Interviewer: The target is a DUF5615 domain-containing protein from the Microgenomates group: MSLSTQRSKFLLDENVRVELANFLKSKNFDIKLAPKSVSDSTLALISKKEKRIFVTNDEDFVDCDRDTIFSLVWLRVPQNDAELLIKSFNKLLEEFSDFSGNFVVLEPNTWESSPLAE

The starting antibody Fv, with heavy (HC) and light (LC) chains each numbered sequentially, is: VH: QVQLVQSGAEVKKPGSSVKVSCKSSGGSLNTYSISWVRQAPGQGLDWMGGIIPKRGKTAYAQKFQGRVTISADIFSNTAYMELNSLTSEDTAVYFCAREDYGPTPLDKVVWGQGTTVTVSS VL: QSALTQPPAVSGTPGQRVTISCSGSDSNIGQGSMNWYQQFPGTAPKLLIYSNDMRSSVVPDRFSGSKSGTSASLAISGLQSEDEAEYYCAARVIILNTEVFGGGTQLTVL

The two are predicted to dock like this:
């Protein structure tokens, strides 16, 4: 497992705080910023094809199935508090690694996960 | 500042239905979830169900499944709860509450004032 | 019968620290997060704590929440007569869009 384990790759929605992007880069994660003005279906396809965890403040993706999107992190942390966002996201990364095919809801200092629908 | 204003008190006969409204002022329903919670006289809070208005996604407590319908109209910023086949056990104060996911949430959860529904013959 | 178990009553004297317990299961407290509500007679509930330990706006820091496994606790330090109210725990599972309440705890300040 560990020899075949690849480090997570992220796709950050355009409204995600730049501080989170910088934090993830500082941890040597592969980060792609979502293209501007593309449809939700295009973003899901990029996530699926490139095996990127899609990170967004928008709940529009929560009904995507695992054939449509690779993984989802739905941010529910106040957007005016970048330090809390980074702290909460870091805690998620320390406690959870099984992103493929899973949906994560991130709240202040806690998270929930569930398999994406089939 | 966001307020939830509910429709007025109702007196109903057994076997009838009631539909309570919950209007959001000072904010769009499109960014929230709405829950309905009731409280019988002298009793605790009893979660009935909820809706995510933007998605139309509902969830219901098993106790109320089949009798309750929760809906929302984003254009009027109003959520609704309809409870059918009323009995005297449905006499309670019915609350709506919203959970805010906004970028600067001042109030994470806001409650309506409550609507008293009395079921008697 | 509530999905979450709270003591029906607790009491304390001014200045004391009291705790209100809340017990649940893997499918509610374990999977989700805890909210705590305060309710005075004849009024709507007011959110005190969300996401297990986050204080809501204008809630004094003498109110604190915690969660461990399938149990949660609300602590009130520096107890005041104005804290006399009913307190409810609630387990929120965001992914399911569900919430379950405890039976409530009447706090009396002697």

Designer: Every structure and outcome here is a computer prediction, with no lab measurement behind it.

Interviewer: Does HC N30D/R55W/P105T with LC I94F strengthen or weaken the complex?

Designer: It is predicted to weaken it greatly. In the parent, HC Arg55 forms a salt bridge with target Asp63, and LC Ile94 rests against target Trp74, Arg76 and Val105. Losing that charge or crowding that patch could hurt, but the variant has no reliable pose, so I can't single out a mutation.

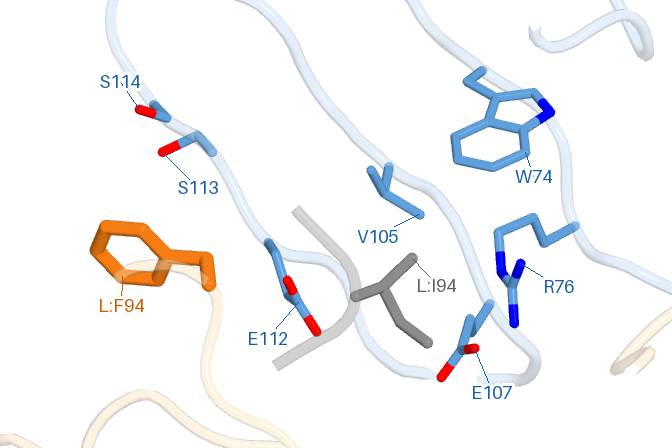
LC I94F, overlaid on the parent's pose near target Trp74, Arg76 and Val105, with the old side chain gray, the new one orange and target residues blue. Only one of the repeated predictions is pictured each time, with dashes for its possible hydrogen bonds; the description keeps to bonds found in a majority of the models.

Interviewer: What's the effect of LC G32V/N52H on binding?

Designer: Negative, by prediction. LC His52 leans on target Thr110, which the asparagine only grazes, while LC position 32 trades a faint contact with target Glu112 for one with Thr110. These contacts don't explain the drop.

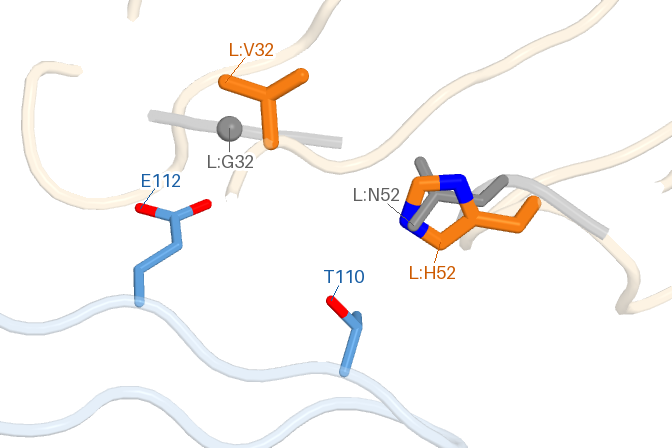
LC G32V/N52H beside target Thr110 and Glu112.

Interviewer: I'm deciding whether to order LC R92Y. Does it bind better or worse than the parent?

Designer: Far worse, the prediction says. Arginine and tyrosine both just brush target Glu112, so direct contacts offer little explanation. The arginine may support the binder's loop, or its charge may suit this acidic surface.

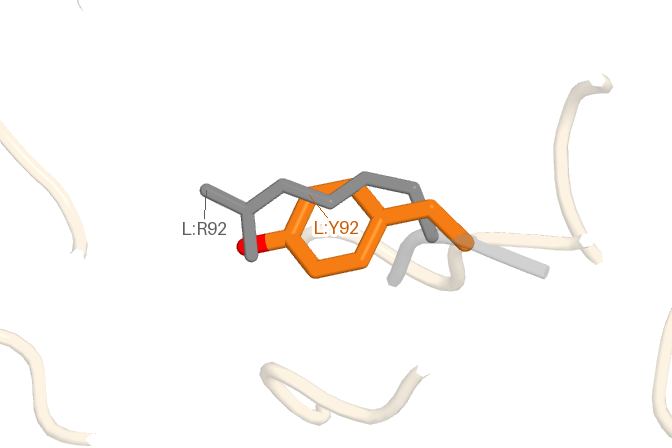
LC R92Y, with no target residue near enough to show.

Interviewer: Does LC S51G/I95L make the complex stronger or weaker?

Designer: Much weaker, as modelled. Glycine removes the hydroxyl through which LC Ser51 hydrogen-bonds to target Glu107. LC Leu95 keeps the isoleucine's contacts, including target Phe103 and Val105. The lost bond is the visible suspect, though leucine's shape may matter too.

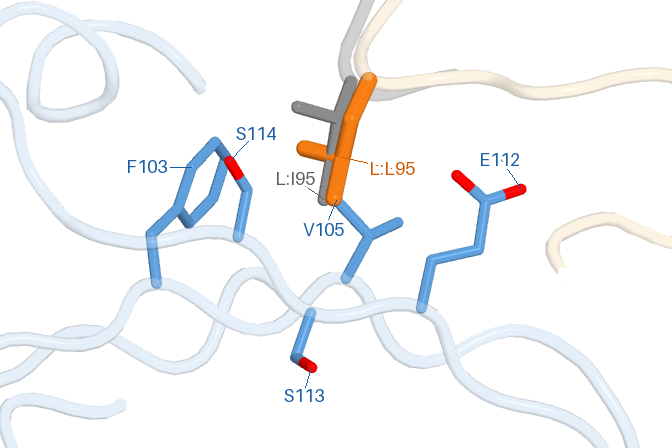
LC I95L against target Phe103, Val105 and Glu112 to Ser114.

Interviewer: What do HC R55H/E99R and LC S33T/I95V do to binding?

Designer: The predicted effect is negative. HC His55 hydrogen-bonds to target Asp63 in place of a salt bridge, and HC Arg99 gives up the glutamate's salt bridge with target Arg76. LC Thr33 loses the serine's bond to target Glu107, and the smaller LC Val95 no longer reaches target Val105. New contacts, including one from the HC Asp100 backbone to target Arg76, apparently don't compensate.

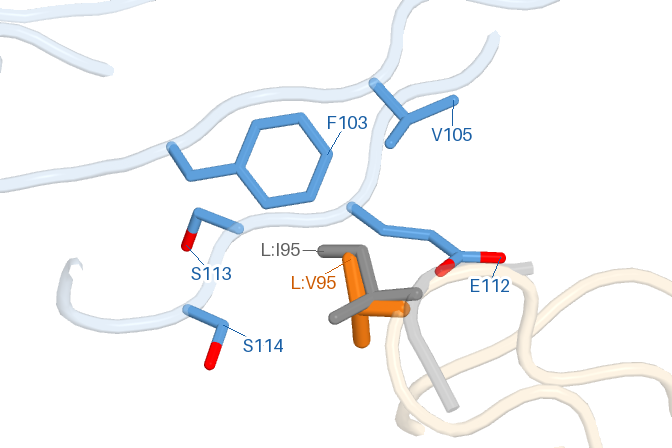
LC I95V near target Phe103, Val105 and Ser114.

Interviewer: Would HC K54Y with LC I95M be a better or worse order than the parent?

Designer: Far worse; predicted binding falls sharply, and no trustworthy pose emerges. Tyrosine can't reproduce the salt bridge from HC Lys54 to target Asp60, and flexible methionine may fit the patch at target Phe103 less well than isoleucine. Either could be responsible.

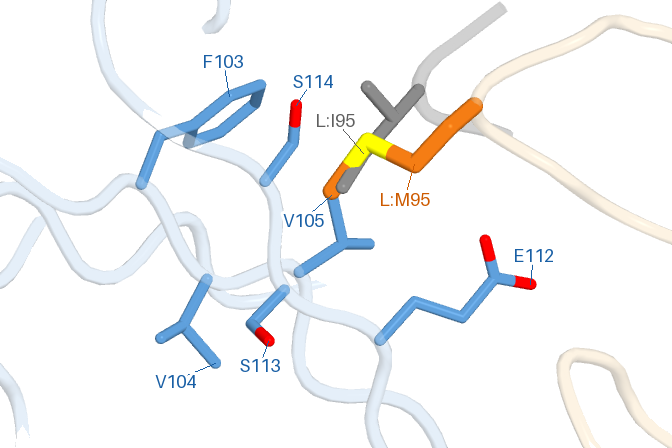
LC I95M by target Phe103, Val105 and Glu112.

Interviewer: Does HC I52Y with LC I94L strengthen or weaken the complex?

Designer: It weakens the modelled complex. HC Tyr52 gains contact with target Glu59 and Trp74 and a hydrogen bond to Arg76, where isoleucine hardly touches anything. But LC Leu94 loses its hold on target Trp74, and LC Arg92 sits close to target Arg76, a like charge. The added contacts may come at the cost of fit.

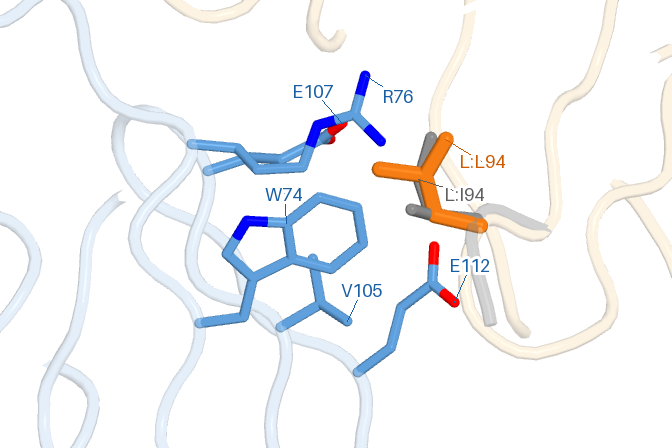
LC I94L among target Trp74, Arg76 and Val105.

Interviewer: What's the verdict on HC T31K/P103L?

Designer: Positive, in the prediction, so this becomes the parent. HC Thr31 has no stable contact, whereas lysine reaches the edge of target Asn57, Asp58 and Glu59. HC Leu103, like the proline, only skims target Pro78 and Gln79, while HC Tyr101 now lies against target Glu59. A positive charge near those acids plausibly helps, but so might freeing the loop from proline.

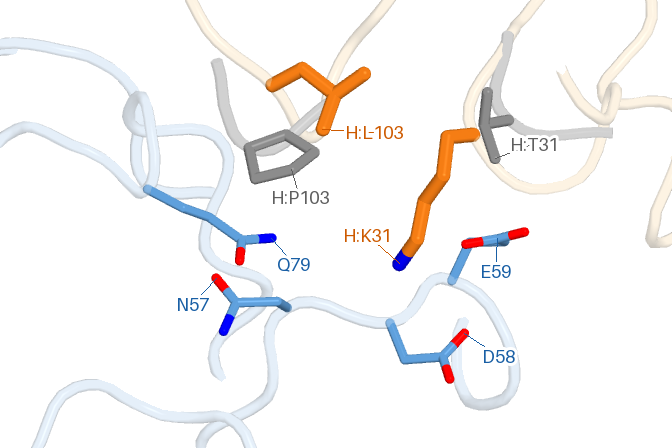
HC T31K/P103L near target Asn57, Asp58, Glu59 and Gln79.

Interviewer: Suppose I order HC Y101Q/L103Y with LC S51L/R92F. Better or worse?

Designer: Expect far worse binding, with no dependable pose. Glutamine removes the HC Tyr101 ring that lies against target Glu59, Trp74 and Arg76, and LC Leu51 can't make the serine's bond to target Glu107. LC Arg92 again becomes aromatic, and HC position 103 grows bulkier. The blame can't be divided.

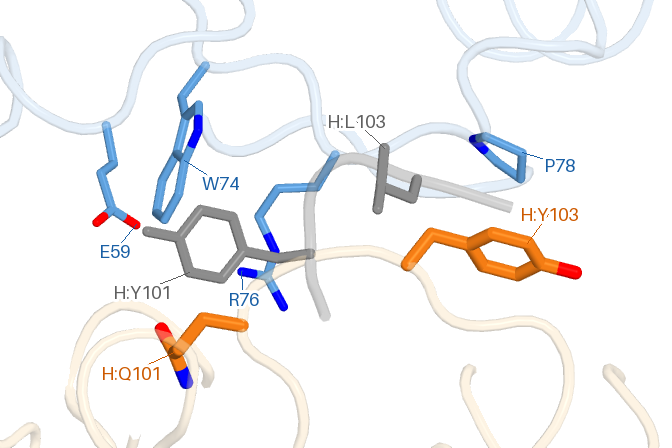
HC Y101Q/L103Y near target Glu59, Trp74, Arg76 and Pro78.

Interviewer: Does HC Y101F alone strengthen or weaken the complex?

Designer: It is predicted to strengthen it, and we carry it forward. Phenylalanine loses the tyrosine's hydrogen bond to target Glu59 but still lies against Glu59, Trp74 and Arg76. LC Ile94 gains contact with target Trp74, although HC Lys57 loses its salt bridge to target Asp63. I infer that the ring is what counts, and that it settles better without the hydroxyl.

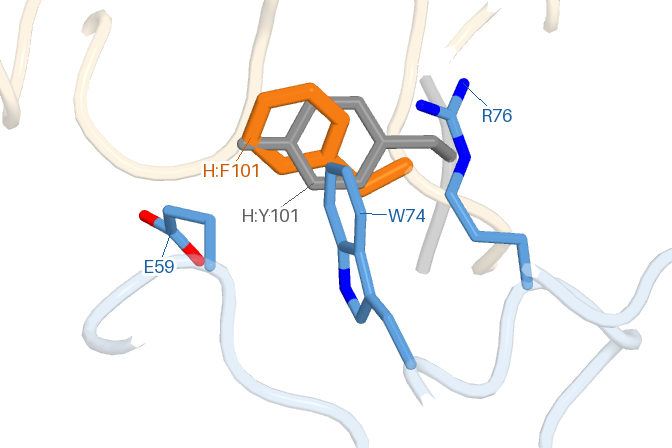
HC Y101F against target Glu59, Trp74 and Arg76.

Interviewer: And the effect of HC D100P with LC Q31R/D53S/V93S?

Designer: Positive, as computed, making this the new parent. LC Arg31 forms a salt bridge with target Glu112 and LC Ser93 hydrogen-bonds to it, where the old residues make only glancing contact. The HC Pro100 backbone bonds to target Arg76, which the aspartate merely grazes, and HC Thr104 settles against target Arg76 and Val77. LC position 53 stays clear of the target. Better pairing with Glu112 and a stiffer loop could both contribute.

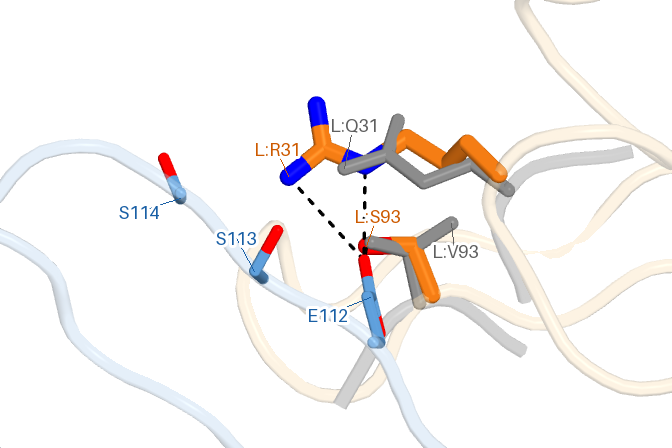
LC Q31R/V93S beside target Glu112, Ser113 and Ser114.

Interviewer: If I order HC T104R/P105W/L106M with LC N52L, do I get better or worse binding?

Designer: Much worse, by prediction. In the parent, HC Thr104 touches target Arg76, Val77 and Pro78, and HC Leu106 touches target Arg76 and Glu107. None of the three new HC residues holds a contact. LC Leu52 loses the asparagine's hydrogen bond to target Thr110, and the salt bridges from HC Lys31 and LC Arg31 disappear. The larger side chains may displace the loop.

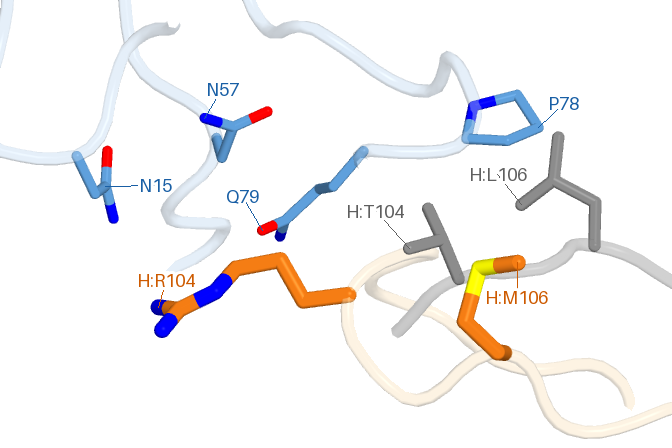
HC T104R/L106M, with the parent overlaid on the new pose, near target Asn57, Pro78 and Gln79.

Interviewer: Is the complex stronger or weaker with HC G102S/L106I and LC R31N/I94V?

Designer: Far weaker, in the model. LC Asn31 loses the salt bridge to target Glu112, and the shorter LC Val94 loses target Trp74 and Val105. HC Ile106 lacks the leucine's contacts, and HC Ser102 loses even the glycine's light touch. Several supports go together, so their shares are unclear.

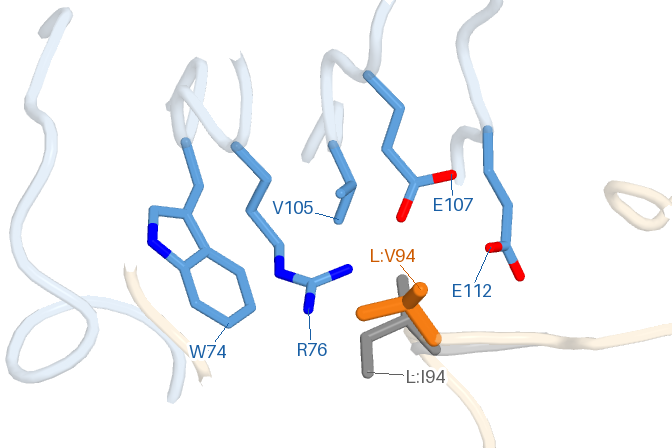
LC I94V near target Trp74, Arg76 and Val105.

Interviewer: What does HC L106E do to binding?

Designer: The forecast is negative. Leucine lies against target Arg76 and Glu107, while glutamate makes no lasting contact. HC Glu99 regains a salt bridge with target Arg76, but HC Thr104 loses that residue and HC Lys31 loses target Glu59. Glutamate could in principle pair with Arg76, yet neighboring Glu107 may repel it. Since methionine and isoleucine also lose contact in their variants, leucine's shape probably matters too.

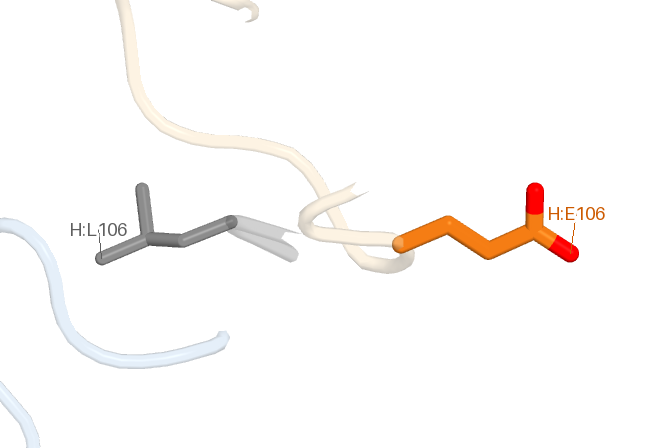
HC L106E, with the parent overlaid on the new pose and no target residue near enough to show.

Interviewer: Which design comes out best overall?

Designer: The one carrying HC T31K/D100P/Y101F/P103L and LC Q31R/D53S/V93S. It is predicted to bind far better than the start, with a confidently modelled interface. Its sequence is: VH: QVQLVQSGAEVKKPGSSVKVSCKSSGGSLNKYSISWVRQAPGQGLDWMGGIIPKRGKTAYAQKFQGRVTISADIFSNTAYMELNSLTSEDTAVYFCAREPFGLTPLDKVVWGQGTTVTVSS VL: QSALTQPPAVSGTPGQRVTISCSGSDSNIGRGSMNWYQQFPGTAPKLLIYSNSMRSSVVPDRFSGSKSGTSASLAISGLQSEDEAEYYCAARSIILNTEVFGGGTQLTVL

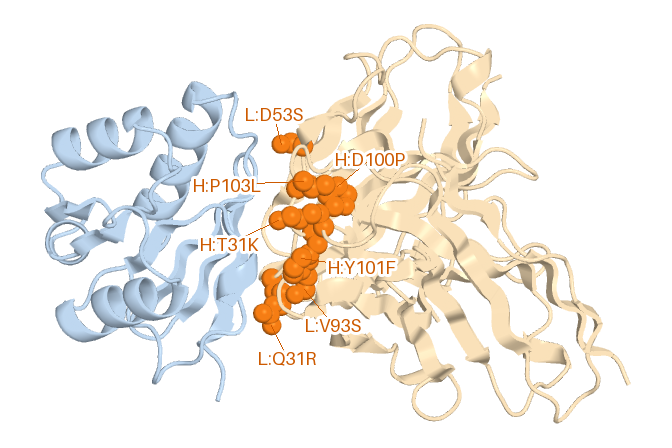
The final complex, with the target pale blue, the binder pale orange and side chains that differ from the start as orange spheres.

Interviewer: What does this target want from a binder?

Designer: The predictions favor positive charges facing its acids: HC Lys31 and Lys54 at target Glu59 and Asp60, HC Arg55 at target Asp63, and LC Arg31 at target Glu112. They also favor small polar partners: LC Ser33 and Ser51 for target Glu107, LC Asn52 for target Thr110, and LC Ser93 for target Glu112.

Around target Trp74 and Arg76, they favor a close, largely nonpolar fit from HC Phe101, Thr104 and Leu106, with backbone bonds from HC Pro100 and Phe101. LC Ile94 and Ile95 extend that cover to target Val105 and Phe103. Every variant replacing either isoleucine does worse, though always alongside other mutations.

Single mutations give the firmest guidance: prefer phenylalanine to tyrosine at HC 101, avoid glutamate at HC 106, and avoid tyrosine in place of LC Arg92, even though that arginine sits near target Arg76. More tentatively, the predictions argue against adding bulk at HC 104 and 105 or giving up the charged and polar partners of the target's acids.